# Sequence changes in a minibinder against a bacterial GIY-YIG nuclease family protein

The target was a bacterial GIY-YIG nuclease family protein.

Target sequence: MYIWVNMDKFEKEARKIISEISEVLGKEILSTSYRFEFLGIPHSAPKSLDNGKMAIYIFKYKDTYLKIGKVGAKSKARYTSQHYSPKSSISNLAKSILKDEVFSISHSITKENVGQWIKDNCQRINILIDEELGRLALSLIEAALHYKYNPKYEG

Starting binder sequence: SLKEYQLRRLQAAYQKYRRHADKQREKIPDSKHVAKLYQKLDQLEAAIEAGQVEAGYDGMEESESLVFEADMEIAAQEEAQ

Backbone model:
């Protein structure tokens, strides 16, 4: 079977990381138990997380990783809307961008436009992971990607 | 710890949402809108109790979603006034 060679660089790297973790630990993480979803630029926020799925979500601006996070199977807002809104008391991507005054001022990002700016300018990548893999596997993969890519906003 | 920090954030969201719900009840008592506000308070309270006894990773992520939802509901209602 001919394997399609135009897979995104991030996907190739992340799949390799997951495979190496599985090998080192002697715990199988089947490649069929997760898949990549590229939302593109511009993108819309996901409307829901499919039943039985967990996710890792990645926001990227050009060559800079802004945020990498995870969400369990039952969380709605963290997967869908939370990172686009500056109005919550909790830390999220929109608030992190606004707090980064050098970045936000230089890109004309304001409280009023940050949500749309993220949609218009950031790539969003989701790794959809079967819930059966368990929360420890989710956390392990997310931590590995965090360490590898060192996103600008970790909180 | 991270768990303790997130629990305090959830408690703060509860108090903020409670003050908001009480204000709305003073304006329009016994409405379906007010009843829904108190249902959300019950959800926040249940999440706080779960966090005080035993909260895993799922419990903490659900708590952040509840805080966010509470914040957005307050903001939307304040803009409507």

All structures and binding outcomes were computational predictions, untested by experiment.

## Round 1: R9W/E61L/S65F/F68W

With R9W/E61L/S65F/F68W, predicted affinity diminished relative to the starting design, which remained the incumbent. The changes placed large hydrophobic side chains on binder helices 1 and 3. Neither design could be positioned reliably on the target, so no contact could account for the decline.

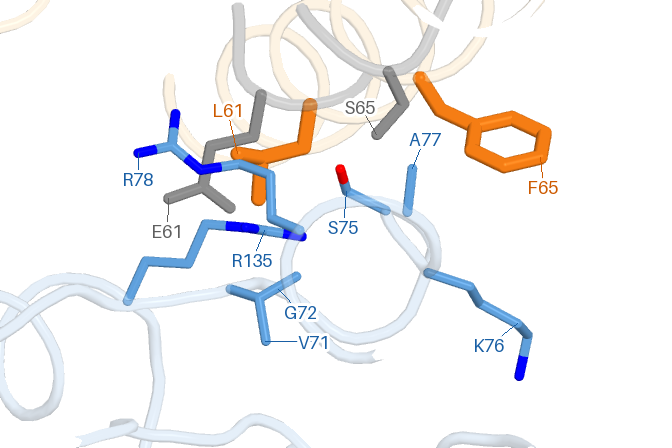
Binder changes E61L/S65F near target G72, S75, K76, A77, R78 and R135, with old side chains in gray, new ones in orange and target residues in blue. Here and below, any dashes link polar atoms that lie close in one sampled model; only those that persist from model to model count as bonds in the text.

## Round 2: Y57F/E62R/E64R/D71G

The Y57F/E62R/E64R/D71G variant was predicted to bind worse than the incumbent. Binder helix 3 lost three acidic side chains and gained two arginines and a glycine, a residue that tends to destabilize helices. With the binding mode still uncertain, the cause remained open.

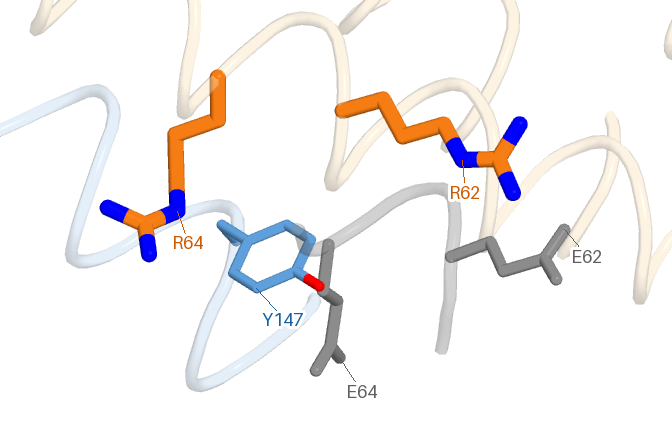
Binder changes E62R/E64R with target Y147, the old binder superposed on the new pose.

## Round 3: R9E/M60E/E69Y/M72Q

Against the incumbent, R9E/M60E/E69Y/M72Q lost on predicted affinity. The changes reversed a charge on binder helix 1, and on helix 3 they added an aromatic ring and replaced two methionines with polar residues. Again there was no dependable interface to interpret.

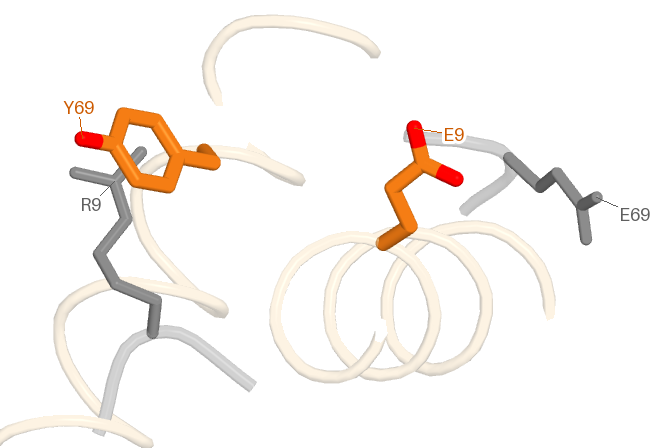
Binder changes R9E/E69Y, the old binder superposed on the new pose, with no target residue near enough to draw.

## Round 4: E61R

The modelled complex with the E61R variant was less tight than the incumbent's. This isolated charge reversal suggested that glutamate suited binder position 61 better than arginine, although neither model was reliable enough to identify a partner.

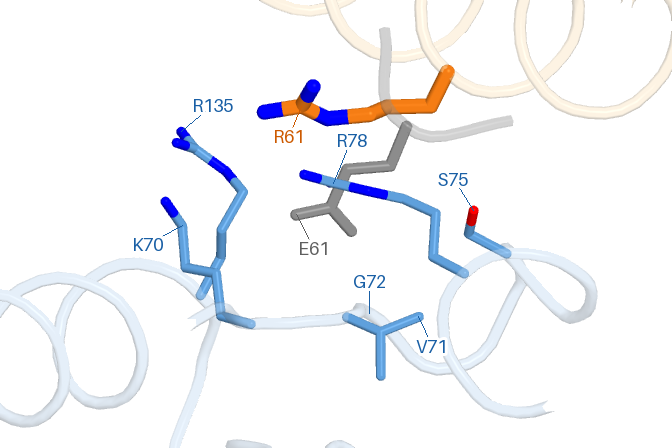
Binder change E61R near target K70, V71, G72, S75, R78 and R135.

## Round 5: E49D

With E49D, predicted affinity improved greatly, and the variant became the incumbent. The binder now had a well-defined placement, with helix 3 lying against the target. Yet D49, on binder helix 2, made no persistent target contact, so the contacts did not explain why shortening this acid by one methylene group mattered so much.

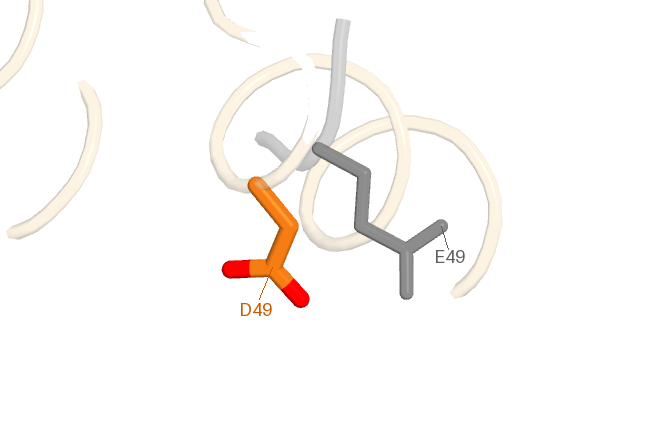
Binder change E49D, the old binder superposed on the new pose, with no target residue within drawing range.

## Round 6: Q6D/E61N/F68D/E79K

The Q6D/E61N/F68D/E79K variant was predicted to bind far worse, and its placement became uncertain. In the incumbent, binder E61 lay against target G72, K74 and S75, hydrogen-bonded to the K74 backbone and formed a salt bridge with R135. Binder F68 rested on target A77, S81, Q82, S85 and S88, whereas binder Q6 and E79 only grazed target L136 and K87, respectively. Losing the charge at 61 and the ring at 68 was thus the likeliest cause, though the effects could not be separated.

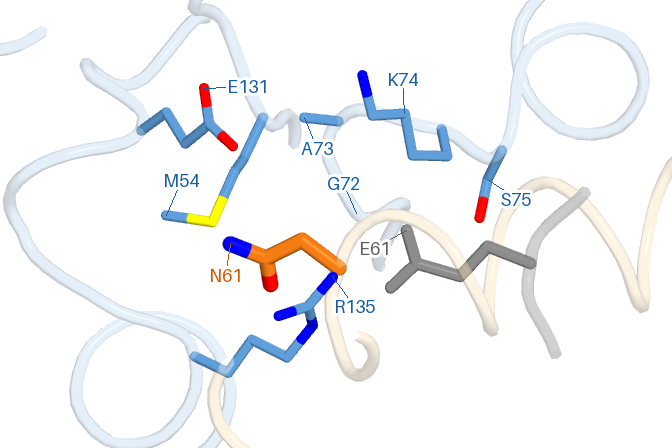
Binder change E61N near target G72, K74, S75 and R135, the variant superposed on the earlier design's pose.

## Round 7: H20A/D58E/F68N/E79G

Against the incumbent, H20A/D58E/F68N/E79G lost heavily on predicted affinity and had no well-defined binding mode. Binder H20 had hydrogen-bonded to target S89, while binder D58 had touched target K74 and paired with R135. A small polar residue again replaced the binder's F68 ring, a plausible cause shared with round 6. The longer acid at 58, or a helix-weakening glycine at peripheral position 79, might also have contributed.

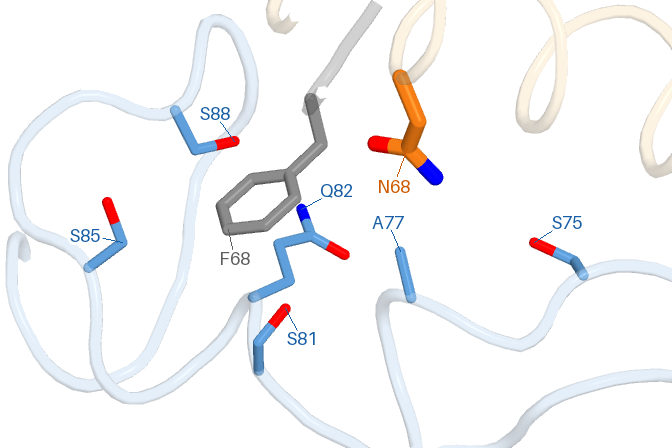
Binder change F68N near target A77, S81, Q82, S85 and S88.

## Round 8: L2V/H20Q/M72Y/E79D

The modelled complex with L2V/H20Q/M72Y/E79D was far less tight than the incumbent's. Binder M72 had nestled against target S85, K87 and S88, but tyrosine found no lasting contact, perhaps because a rigid ring could not follow this loop as methionine did. Binder Q20 lacked the former hydrogen bond and merely brushed target S89 and I90, and binder V2 lost a marginal contact with target L136. A new salt bridge from binder D79 to target K87 did not compensate.

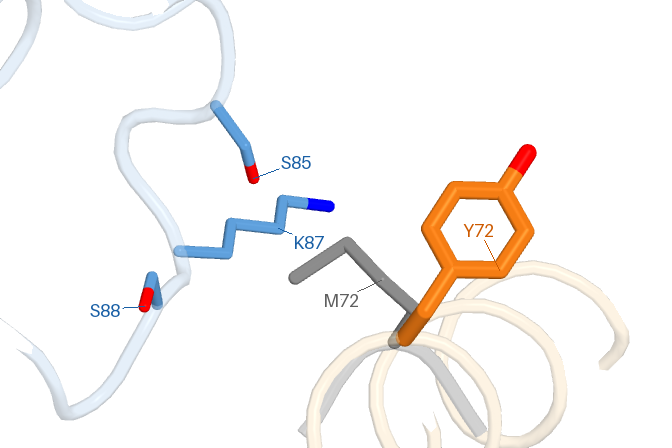
Binder change M72Y near target S85, K87 and S88.

## Round 9: H20L

With H20L, predicted affinity was roughly retained, and the incumbent stayed. Leucine on binder helix 1 still leaned on target S89 but could not form the histidine's hydrogen bond. That bond therefore appeared dispensable, at least when packing was preserved.

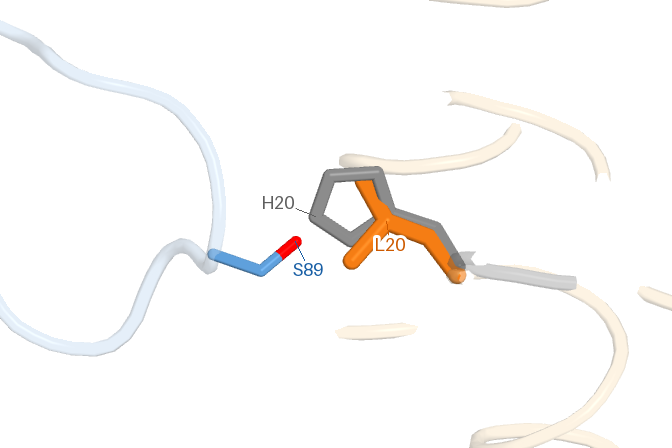
Binder change H20L beside target S89.

## Round 10: L2Y/Y57K/D58E/E61T

The L2Y/Y57K/D58E/E61T variant was predicted to bind far worse and could not be placed reliably. Binder L2 had been peripheral, but the other three residues had all engaged target R135, Y57 through packing and D58 and E61 through salt bridges. Removing one acid, lengthening another and introducing lysine probably spoiled the charge complementarity around target R135 and K74, although no single change could be blamed.

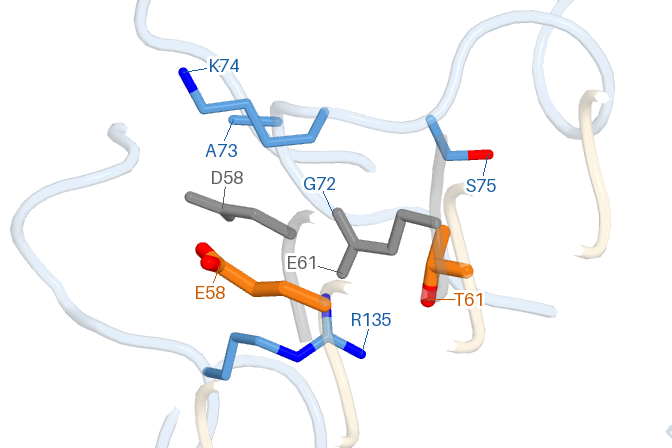
Binder changes D58E/E61T near target G72, A73, K74, S75 and R135.

## Round 11: H20L/K36E/G59L/S65N

Against the incumbent, H20L/K36E/G59L/S65N won on predicted affinity, and all four changes were carried forward alongside E49D. Binder S65 had hydrogen-bonded to the backbone of target K76 and A77. Asparagine kept those bonds, added one to the target K74 backbone and packed against K76 and A77, consistent with a longer side chain whose amide both donates and accepts hydrogen bonds.

Binder L20 still touched target S89 and had been neutral alone, while binder E36 and L59 made no stable target contact. S65N was therefore the most plausible source of the gain, but it was never tested in isolation.

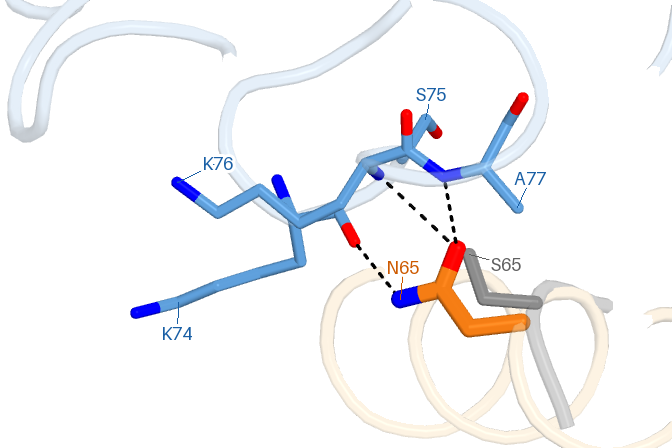
Binder change S65N near target K74, S75, K76 and A77.

## Round 12: A70V

The modelled complex with A70V was about as tight as the new incumbent's, and the change was not kept. Neither alanine nor valine at binder position 70 engaged the target consistently. Elsewhere, binder L20 lost its contact with target S89 at no evident cost, suggesting that this contact was minor.

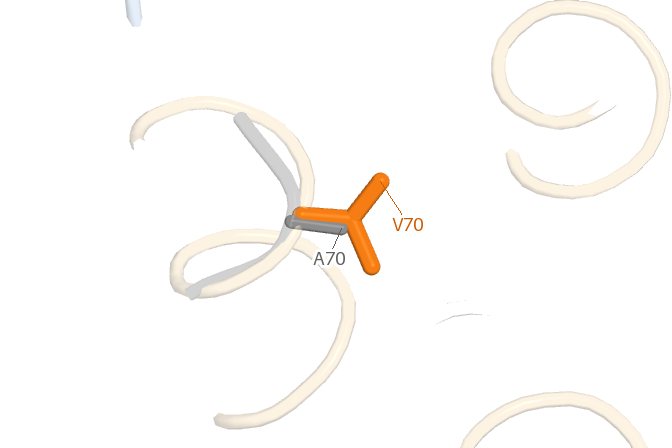
Binder change A70V, with no target residue near enough to draw.

## Round 13: E54Q/D58M/E62Q/F68I

With E54Q/D58M/E62Q/F68I, predicted affinity diminished sharply. Neutralizing binder E54 and D58 removed their salt bridges to target R135, although binder M58 and Q62 still lay against target K74. Binder I68 kept target A77 and Q82 but exchanged S81, S85 and S88 for R78 and I90.

Binder N65 also lost its bond to the target K74 backbone, and its packing shifted from K76 and A77 to S75. New hydrogen bonds from binder E61 and E64, to the target A73 backbone and S75 respectively, apparently could not offset the lost charge pairing and aromatic surface.

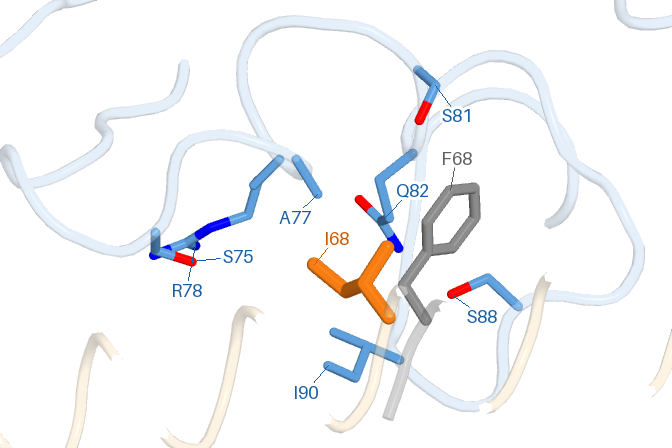
Binder change F68I near target A77, R78, S81, Q82, S88 and I90.

## Round 14: Q24N/D58S/E61D/M72L

The Q24N/D58S/E61D/M72L variant was predicted to bind worse. Binder S58 lost the salt bridge to target R135 and scarcely reached K74, while binder D61 kept its salt bridge but lost the bond to the target K74 backbone. Binder L72 no longer met target S85 and K87, and binder N24 lost a faint contact with target S89.

Several binder-to-target interactions vanished elsewhere (E54 to R135, E64 to R78, and N65 to the K74 backbone), although binder E64 gained a hydrogen bond to target S75. Side-chain reach thus seemed to matter as well as chemical class.

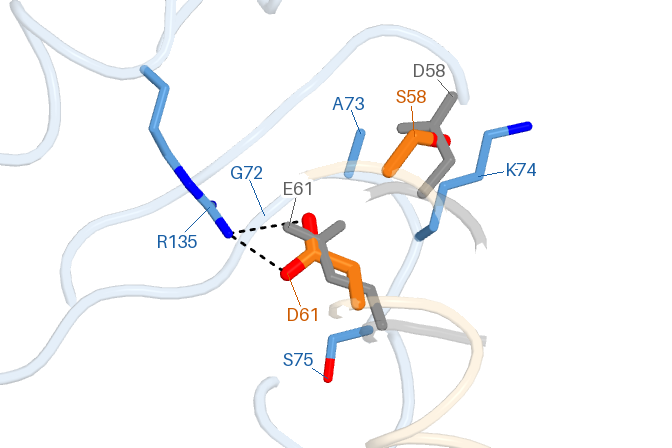
Binder changes D58S/E61D near target G72, A73, K74, S75 and R135.

## Round 15: Q11F/K32A/H33N/E69Y

Against the incumbent, Q11F/K32A/H33N/E69Y roughly tied on predicted affinity and was not adopted. Binder positions 11, 32 and 33 had no persistent target contact before or after. Binder Y69 gained packing against target A77, but the variant drew no net benefit.

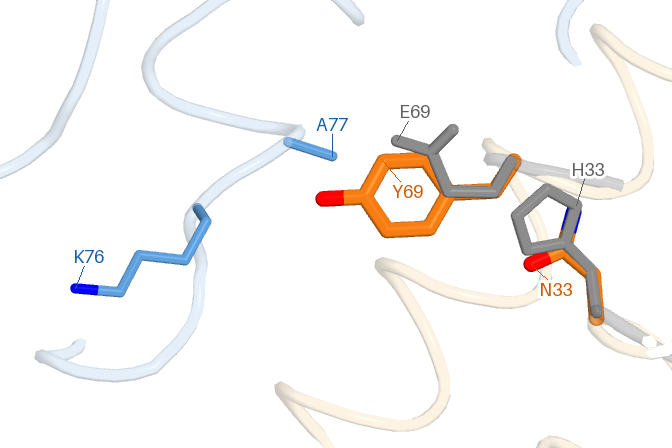
Binder changes H33N/E69Y, shown with target K76 and A77.

## Round 16: V67L

The modelled complex with V67L was about as tight as that of the incumbent, which stayed. Binder V67 had packed against target I90, whereas leucine only skimmed it. This hydrophobic contact appeared to tolerate some loosening.

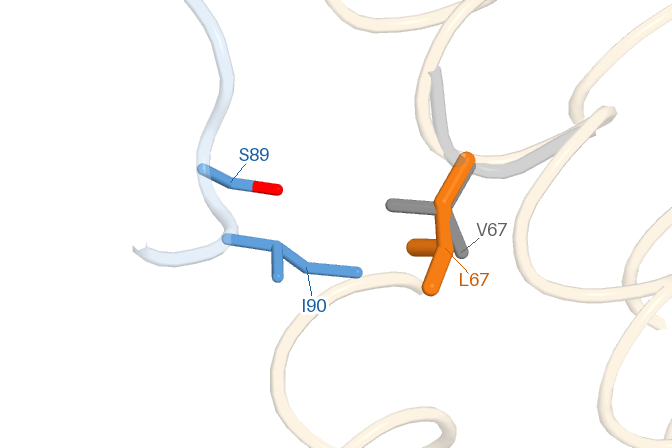
Binder change V67L near target S89 and I90.

## Round 17: N65Y

With N65Y, predicted affinity diminished greatly. Tyrosine at binder position 65 lost the hydrogen bonds to the backbone of target K74, K76 and A77, leaving only glancing contact with K74 and A77. This single change established the position's sensitivity in the model. Since serine and asparagine had both bonded to this backbone, the site probably required a compact polar group and accommodated a bulky ring poorly.

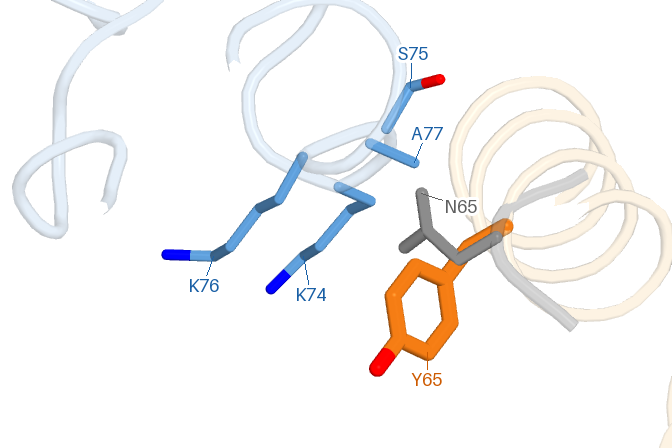
Binder change N65Y near target K74, S75, K76 and A77.

## Round 18: Y14Q

The Y14Q variant was predicted to bind about as well as the incumbent and was not retained. Neither side chain at this position on binder helix 1 held a contact with the target, consistent with the neutral result.

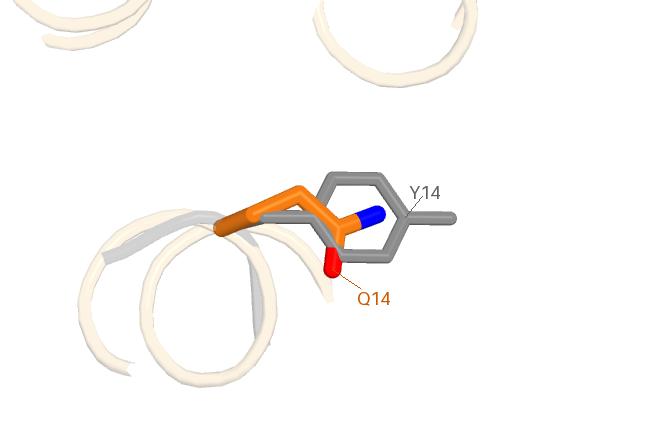
Binder change Y14Q, with no target residue within drawing range.

## The design carrying H20L/K36E/E49D/G59L/S65N

The best design overall was the incumbent from round 11, which was predicted to bind far better than the starting design.

Final binder sequence: SLKEYQLRRLQAAYQKYRRLADKQREKIPDSKHVAELYQKLDQLEAAIDAGQVEAGYDLMEESENLVFEADMEIAAQEEAQ

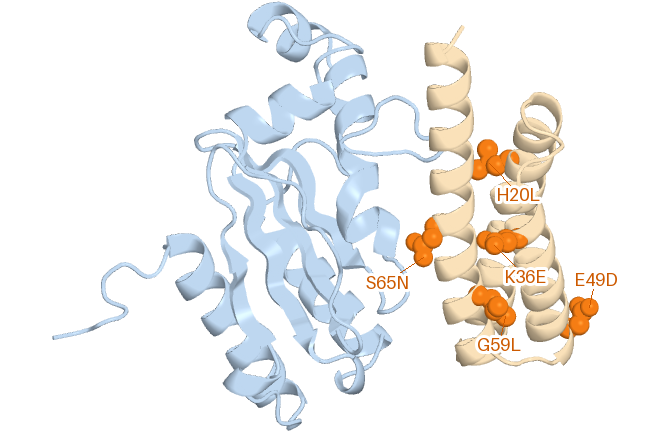
The whole final complex, with the target in pale blue, the binder in pale orange and side chains that differ from the start as orange spheres.

## What the predictions favored

The predictions favored an interface carried by binder helix 3, beginning with an acidic face against the target's basic residues. Binder E54, D58 and E61 paired with target R135, against which binder Y57 also packed. Binder D58, E61 and E62 lay against target K74, and binder E64 paired with target R78. At binder position 65, a compact hydrogen-bonding residue suited the backbone of target K74, K76 and A77, with asparagine engaging it most fully.

Further along, the favored design kept phenylalanine at 68 over target A77, S81, Q82, S85 and S88, and flexible methionine at 72 against target S85 and K87. Binder D71 hydrogen-bonded to target S89. Support for these residues, and for most of the acids, came from contacts and combined changes. Aspartate at binder position 49 was strongly favored on its own, for reasons the contacts did not reveal.

Binder positions 14, 20, 67 and 70 tolerated the single changes tried, without gain. The predictions argued against a bulky ring at 65 and, less directly, against replacing F68 or M72, or neutralizing, reversing or shortening the acids facing target K74 and R135.